Swapping side chains on an antibody Fv against the glycine cleavage system H protein

We began with an antibody Fv, a heavy chain (HC) paired with a light chain (LC), set against the glycine cleavage system H protein of Bordetella avium. This small carrier protein holds a lipoyl group during glycine breakdown. Everything that follows, the structures as much as the shifts in binding, was computed by a model; none of it was measured at the bench. Residues are numbered straight along each chain.

Target sequence: MSLPTDRKYTTSHEWVKAEGDVFVVGITENAQDQLGDLVFVGDVSVGANLKAGETAGVVESVKAASDIYAPVDGVIVAFNDELEANPNLINESAFTAWIFKIKPLNAADADKLLDAAGYEAVANG
Starting design, HC then LC: VH: QVQLVESGGGVVQPGGSLRLSCAASGFTFSDNEMHWVRQVPGKGLEWVAIIRKRKGRQYYADSVQGRFTISRDNSKKTLFLRMNSLRAEDTAVYYCAKDLGTLPYFAYWGQGTLVTVSS VL: DIQMTQSPSTLSASVGDRVTITCRASQGIKNKLAWYQQKPGKAPKLLIYKASTLQSGVPSRFSGSGSGTEFTLTITSLQPEDFATYYCQQAYNRLTFGQGTKVEIK

Co-folded model of the target and the binder:
């Protein structure tokens, strides 16, 4: 699948899409493929005040676990609780199955993130 | 030098229970995922369970789900497998295993402990 | 679960022979494959991981190749200590082993 161009990306394989005054965050198709079939998504604390790069949650398969990092400074405002029962939604459609929403301290921080072309270099590198 | 030593195997009747232990040394136990893998005598290997290093989430093979419980005591560097509702097909040598870190390639194994489920 | 099928089940060979064992996955597993050696009464010993990476301390006569669904373990000059049973194992989705290949003296 080609990378969506309507969002930003991190070097740690999160995608970030603006939706009103919050950023919607998930992991890329590349990241879910490397993890395999997911069995757990969670450890996301709604209300947590995070710095960019701090652990916001975790994604686990039987074989591997990976932290999901806050892409910007902000406050977690939602967790996608469909993923508690159905973590494999991420495997089915990584760019639709958002994991958390964060209200950024400074919305312009998205400008520091990678566009699709920039992330393609990280994913292939 | 990584060492894993299993104990607690023995003969048990169908429907019975048994608790296996694995004493670990030579690495930072709390920083490592730990597994149980079993082998029916003369047959192949079957992965049984994993316990995660941080929050200790456990995952099981379908064949043992709901009957076996993997656990760990990080202060005593010990891995456990509590086996309930044992069946004849659970007869096997049970190995404690440590992977290489990122993916479960089992670089270190104990000597194994035999569990026999028989009348 | 991903089924791992090894061939042959048993292989007769002489010291010095080149031995090839095949492992086939029921679906693509990329390079997420390991090979183990097991002698009677002993635990398995990791030989190769990531399809082709030799584990520390394993002799260079052992090599692995393949990706996707088909993988090969090769011993280029069989030694007396290599008579054993060999297992493949996938680490792509959950964890499953092949049924084993016994390498016997001819």
């Amino acid at each position: 699948m080609s990378l969506p161009t309507d969002r930003k990306y991190t070097t740690s394989h999160e995608w970030v899409k603006a939706e009103g005054d919050v950023f919607v965050v998930g992991i890329t198709e590349n990241a879910q493929d490397q993890l395999g079939d997911l069995v757990f998504v969670g450890d996301v604390s709604v209300g947590a005040n995070l710095k960019a790069g701090e652990t916001a949650g975790v994604v686990e398969s039987v074989k591997a676990a990976s932290d999901i990092y806050a892409p910007v400074d902000g406050v977690i405002v939602a967790f996608n609780d469909e993923l508690e029962a159905n973590p494999n939604l991420i495997n089915e459609s990584a760019f639709t199955a958002w994991i958390f929403k964060i209200k950024p301290l400074n919305a312009a921080d998205a400008d520091k993130l990678l566009d699709a072309a920039g992330y393609e270099a990280v994913a292939n590198g | 030098q990584v060492q894993l030593v299993e104990s607690g195997g023995g003969v048990v009747q169908p429907g019975g229970s048994l608790r296996l232990s694995c004493a670990a040394s030579g690495f930072t136990f709390s920083d490592n995922e730990m597994h149980w893998v079993r082998q029916v005598p003369g047959k192949g290997l079957e992965w049984v369970a994993i316990i995660r290093k941080r929050k200790g989430r456990q995952y099981y093979a379908d064949s043992v789900q709901g009957r076996f419980t993997i656990s760990r005591d990080n202060s005593k560097k010990t891995l456990f497998l509590r086996m309930n509702s044992l069946r004849a097909e659970d007869t096997a040598v049970y190995y404690c295993a440590k992977d290489l870190g990122t993916l479960p390639y089992f670089a270190y194994w104990g000597q194994g402990t035999l569990v026999t489920v028989s009348s | 679960d991903i089924q791992m099928t090894q061939s042959p089940s048993t292989l007769s060979a002489s010291v010095g022979d080149r031995v090839t064992i095949t492992c086939r996955a029921s679906q693509g597993i990329k390079n997420k494959l390991a090979w183990y050696q097991q002698k009677p009464g002993k635990a398995p010993k990791l030989l190769i991981y990531k399809a082709s990476t030799l584990q520390s301390g394993v002799p260079s006569r052992f090599s692995g190749s393949g990706s996707g669904t088909e993988f090969t373990l090769t011993i280029t000059s069989l030694q007396p200590e290599d008579f054993a049973t060999y297992y493949c194992q996938q680490a792509y989705n959950r964890l499953t082993f092949g049924q084993g290949t016994k390498v016997e003296i001819k």

How did the starting design sit? The model could not place it on the target with any confidence, so we had no contacts to trust at the outset. What we could read was the sequence: the second heavy-chain loop, CDR-H2, was crowded with arginine and lysine, while the target carried many aspartates and glutamates. At each step, one or two swaps were made on the incumbent, the best design so far.

Step 1. The swap was HC P104->L, in CDR-H3. It came out behind the incumbent in the prediction, by a plain margin. Neither the proline nor the leucine version was placed reliably, so the contacts could not tell us why. The incumbent stayed.

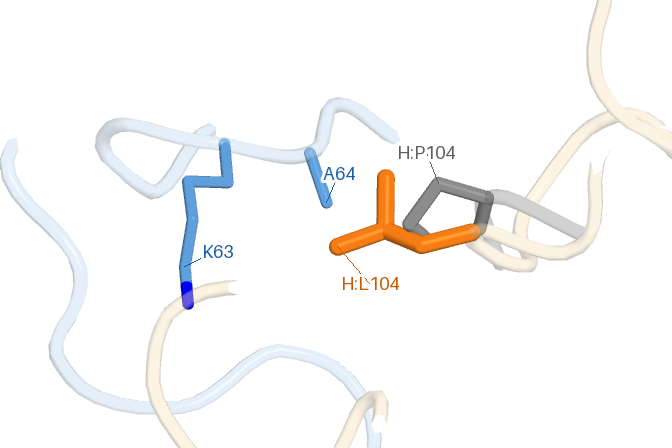
HC P104->L with target residues K63 and A64; the old side chain is gray, the new one orange and the target blue, with the old binder laid onto the new pose. The close-ups each come from a single predicted structure, whose polar contacts are dashed; the text counts only contacts that most of the models share.

Step 2. Next came HC R52->K, in CDR-H2. Computed binding stayed about level, and the incumbent was kept. Both side chains are positively charged, which may be why so little changed, but with no dependable pose on either side that remained a guess.

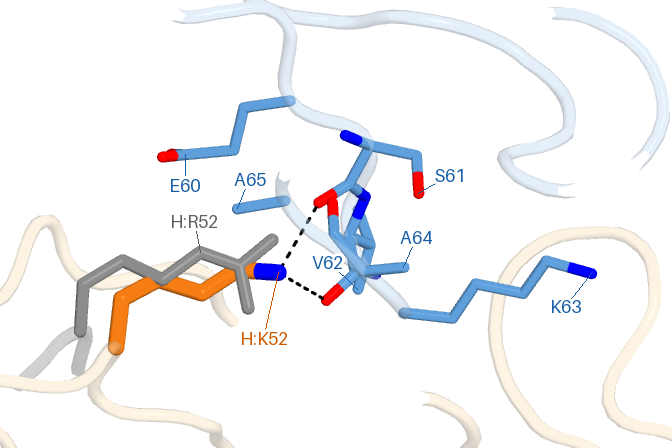
HC R52->K, drawn with target residues E60, S61, V62, K63, A64 and A65.

Step 3. The swap was LC L95->M, in CDR-L3. The modelled interface improved plainly, and M95 entered the incumbent. The leucine had no trusted contacts; the methionine was now seen lying against the target's K63. Both side chains are nonpolar, but methionine is the longer and more flexible, which may have helped it settle along the lysine's carbon chain.

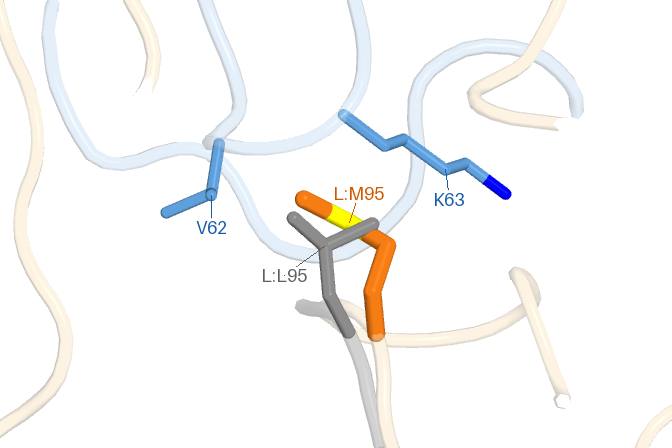
LC L95->M, drawn with target residues V62 and K63.

Step 4. HC Y59->S, in CDR-H2, was predicted to diminish binding by a large margin, so the tyrosine stayed. In the incumbent, Y59 nestled against the target's V39 and V62 and hydrogen-bonded to its E60. With serine, the model lost its confident placement. Serine has a hydroxyl but no aromatic ring, so the loss of nonpolar contact probably mattered.

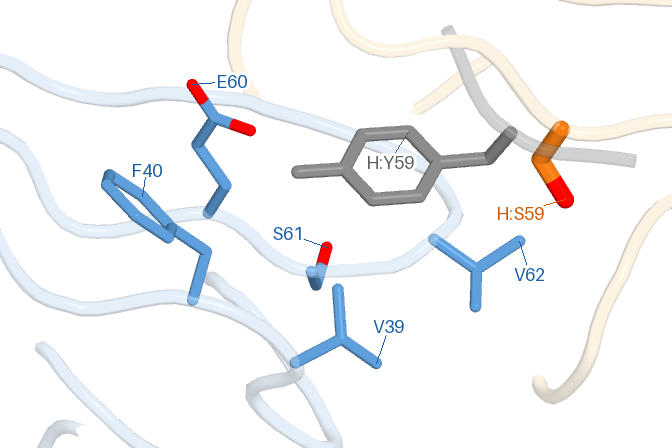
HC Y59->S, drawn with target residues V39, F40, E60, S61 and V62.

Step 5. LC M95->G returned us to CDR-L3, and the calculation strongly disfavored it. M95 was kept. The methionine had been resting on the target's K63; glycine has no side chain to do that, and the confident pose vanished with it. The likely reason is simply the missing nonpolar surface.

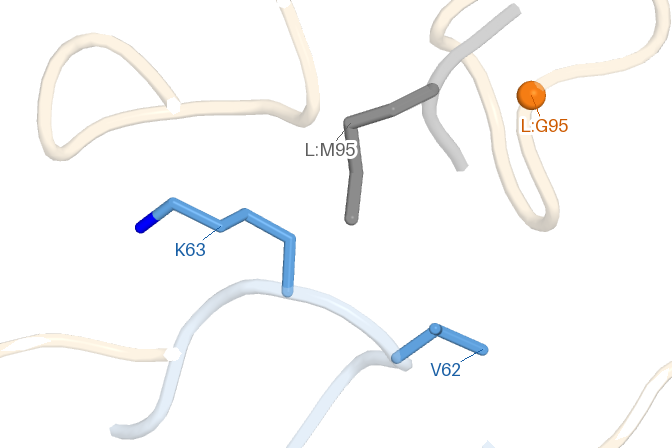
LC M95->G, drawn with target residues V62 and K63.

Step 6. With LC N93->H, also in CDR-L3, the prediction barely moved, and the asparagine was retained. N93 hydrogen-bonded to the target's D37. Histidine kept that bond and added some packing against the same aspartate, while elsewhere HC R54 formed a salt bridge with the target's D67. Those apparent gains brought no predicted benefit, and the contacts do not say why.

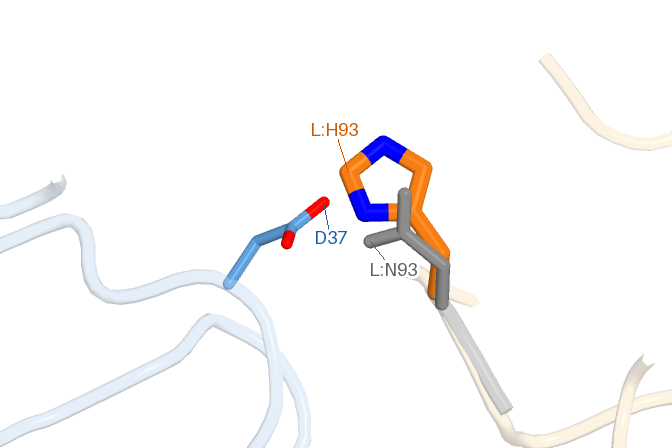
LC N93->H, drawn with target residue D37.

Step 7. Two swaps were made together: HC R52->M in CDR-H2 and LC Y92->S in CDR-L3. Computed binding went down sharply, and neither was carried forward. R52 had formed a salt bridge with the target's E60, hydrogen-bonded to the backbone of its S61, V62 and A64, and packed on A64 and A65. Y92 had used its own backbone to hydrogen-bond to K63. No reliable contact survived at either position. Methionine cannot replace arginine's charge, a plausible cause, though the pairing leaves the shares unsettled.

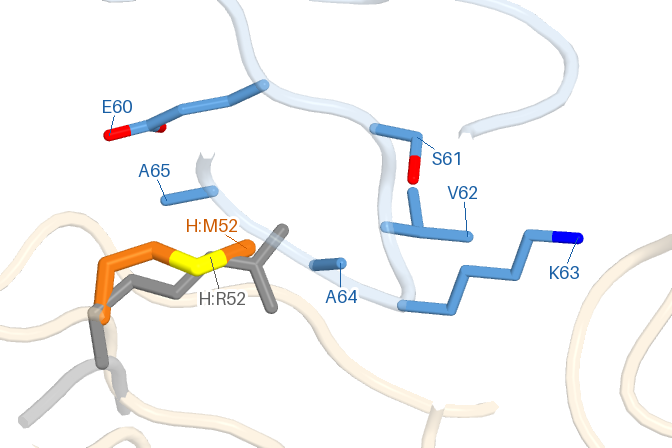
HC R52->M, drawn with target residues E60, S61, V62, K63, A64 and A65.

Step 8. The swap was HC L103->D, in CDR-H3. It was predicted to boost binding by a large margin, and D103 joined the incumbent. The leucine had packed on the target's K63; the aspartate formed a salt bridge with it instead. Opposite charges probably made better use of that lysine than nonpolar contact had. One blemish appeared: LC K32 now lay close to K63, positive beside positive.

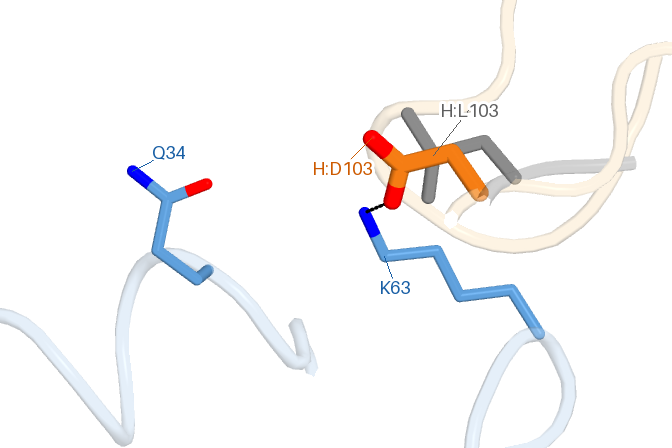
HC L103->D, drawn with target residues Q34 and K63.

Step 9. HC K53->Y, in CDR-H2, and LC Y92->D, in CDR-L3, went in together. The pair came out plainly ahead in the prediction, and both were carried forward. Position 53 had no lasting contact with the target before or after. At 92, the tyrosine's hydrogen bond to the target's D33 disappeared, the backbone hydrogen bond to K63 remained, and LC K30 came to rest on D33. A negative charge near K63 may have helped, but the two swaps were never separated.

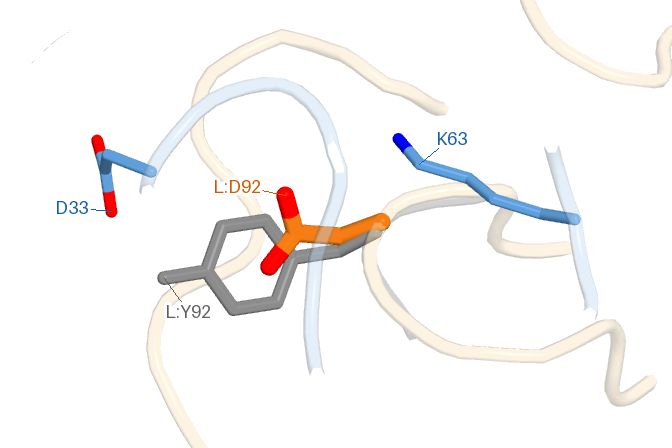
LC Y92->D, drawn with target residues D33 and K63.

Step 10. HC P104->L was tried again, now on a confidently placed incumbent. The modelled interface deteriorated badly, and P104 stayed. Leucine actually touched more of the target, reaching V62 as well as the K63 that proline had covered. LC D92 also gained a salt bridge with K63, and LC M95 reached V62. Against that, HC D103 lost its salt bridge with K63, HC R52 its packing on A65, and LC K30 its contact with D33. The extra nonpolar contact apparently did not make up for these losses.

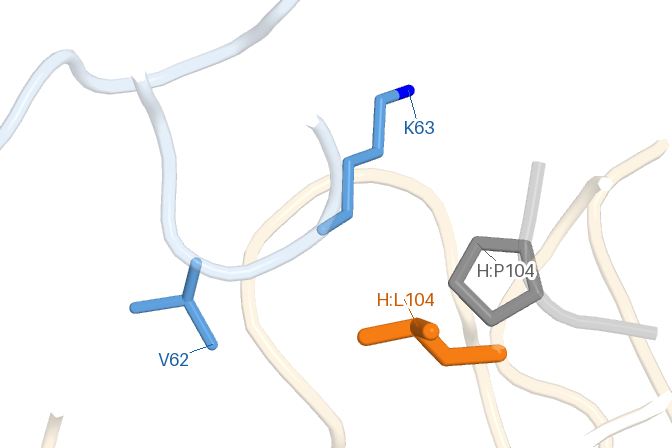
HC P104->L, drawn with target residues V62 and K63.

Step 11. HC R57->Q, in CDR-H2, was paired with HC D103->E, in CDR-H3. Together they fell far behind in the prediction, and the incumbent held. R57 had formed salt bridges with the target's D43 and E60 and packed on F40 and E60; D103 had its salt bridge with K63. Neither replacement was confidently placed. Glutamine is uncharged, which may explain much of the damage. Glutamate keeps the negative charge but is longer, and its own effect stayed hidden.

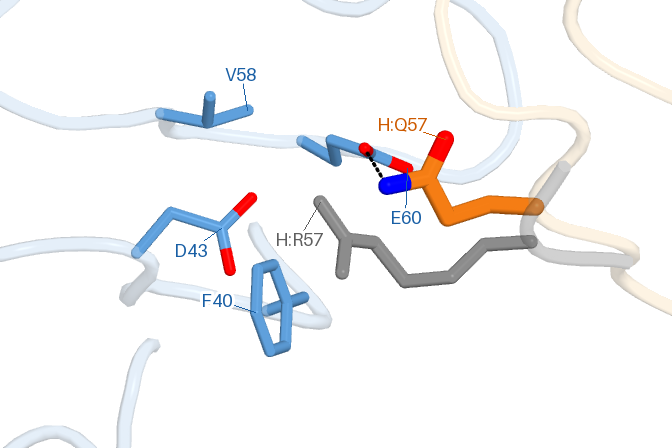
HC R57->Q, drawn with target residues F40, D43, V58 and E60.

Step 12. HC R57->S was combined with LC N93->G. The calculation strongly disfavored the pair, and both original residues stayed. Serine kept only a hydrogen bond to the target's E60. Glycine, in place of an asparagine that had bonded to D37's side chain and backbone, merely grazed K63. New salt bridges, HC K55 with D43 and LC D92 with K63, evidently did not compensate. The loss of arginine's charge and reach is a likely factor, but not an isolated one.

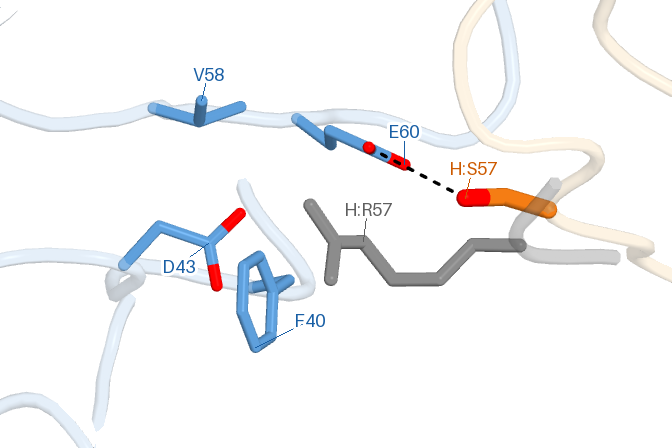
HC R57->S, drawn with target residues F40, D43, V58 and E60.

Step 13. HC R52->G accompanied LC D92->E. Predicted binding dropped steeply, and the incumbent was unchanged. R52 still held its salt bridge with the target's E60, its hydrogen bonds to the backbone of S61, V62 and A64, and its packing on A64 and A65; glycine has no side chain for any of that. D92's backbone hydrogen bond to K63 was no longer seen with glutamate. The missing arginine is the simpler suspect, but glutamate was not tested alone.

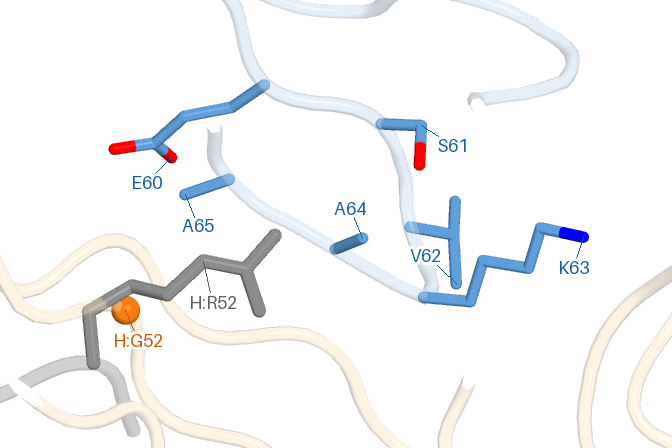
HC R52->G, drawn with target residues E60, S61, V62, K63, A64 and A65.

Step 14. HC R57->P was made alongside HC T102->V, in CDR-H3. This pair was predicted to diminish binding greatly, and neither swap was kept. Proline offers no charge to the target's D43 and E60, and R57's contacts were gone. T102 had made only slight contact with A64, so its valine replacement looks the less likely culprit, though the two were not separated.

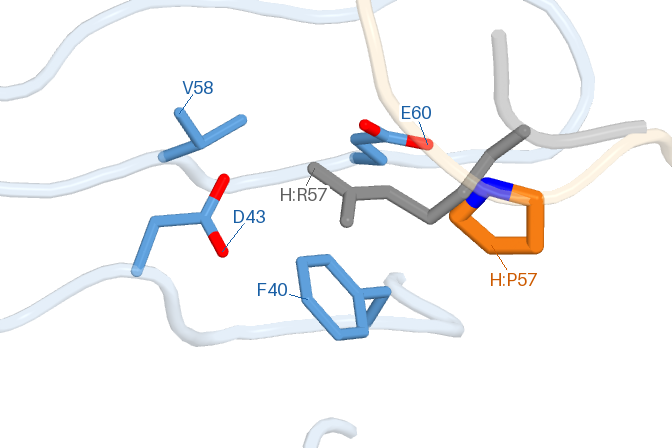
HC R57->P, drawn with target residues F40, D43, V58 and E60.

The overall best was therefore the incumbent from step 9, carrying LC L95->M, HC L103->D, HC K53->Y and LC Y92->D. It was predicted to bind far better than the starting design, with a confidently modelled interface.

Final design, HC then LC: VH: QVQLVESGGGVVQPGGSLRLSCAASGFTFSDNEMHWVRQVPGKGLEWVAIIRYRKGRQYYADSVQGRFTISRDNSKKTLFLRMNSLRAEDTAVYYCAKDLGTDPYFAYWGQGTLVTVSS VL: DIQMTQSPSTLSASVGDRVTITCRASQGIKNKLAWYQQKPGKAPKLLIYKASTLQSGVPSRFSGSGSGTEFTLTITSLQPEDFATYYCQQADNRMTFGQGTKVEIK

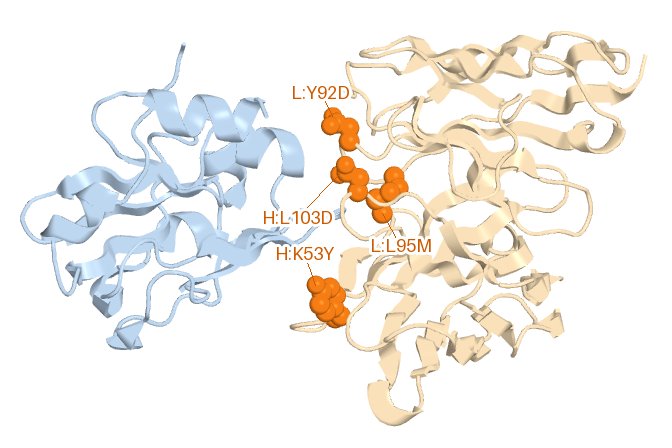
The whole final complex, target pale blue and binder pale orange, with the side chains that differ from the start as orange spheres.

So what did this target want from a binder? The predictions favored matching its charges while covering the nonpolar patches between them. On the acidic side, CDR-H2 did the work: HC R57 faced the target's D43 and E60, HC R52 faced E60 and the neighboring backbone, and HC R54 faced D67. At 57, every uncharged replacement came with a large predicted loss, though always beside a second swap. At 52, methionine and glycine fared likewise, also in pairs; lysine alone was about level, but without a trusted pose.

HC Y59 called for a side chain that combines an aromatic ring with a polar group, since it met V39, V62 and E60 together; serine alone was heavily disfavored. The target's K63 favored a negative charge at HC 103, where aspartate beat leucine clearly. Glutamate there remains unresolved. Beside it, proline at HC 104 was favored over leucine on both attempts, and at LC 95 a long, flexible nonpolar side chain was favored over leucine and, by far, over glycine.

LC N93 suited D37 through polar contact, and histidine did about as well; glycine was seen only in a losing pair. LC 92 reached K63 through its backbone, so the value of its aspartate is less certain, as is that of the tyrosine at HC 53, which made no steady contact. What the predictions advise against is removing positive charge opposite D43 and E60, stripping side chains back to glycine at contact positions, and trading the charge pairing at K63 for more nonpolar contact.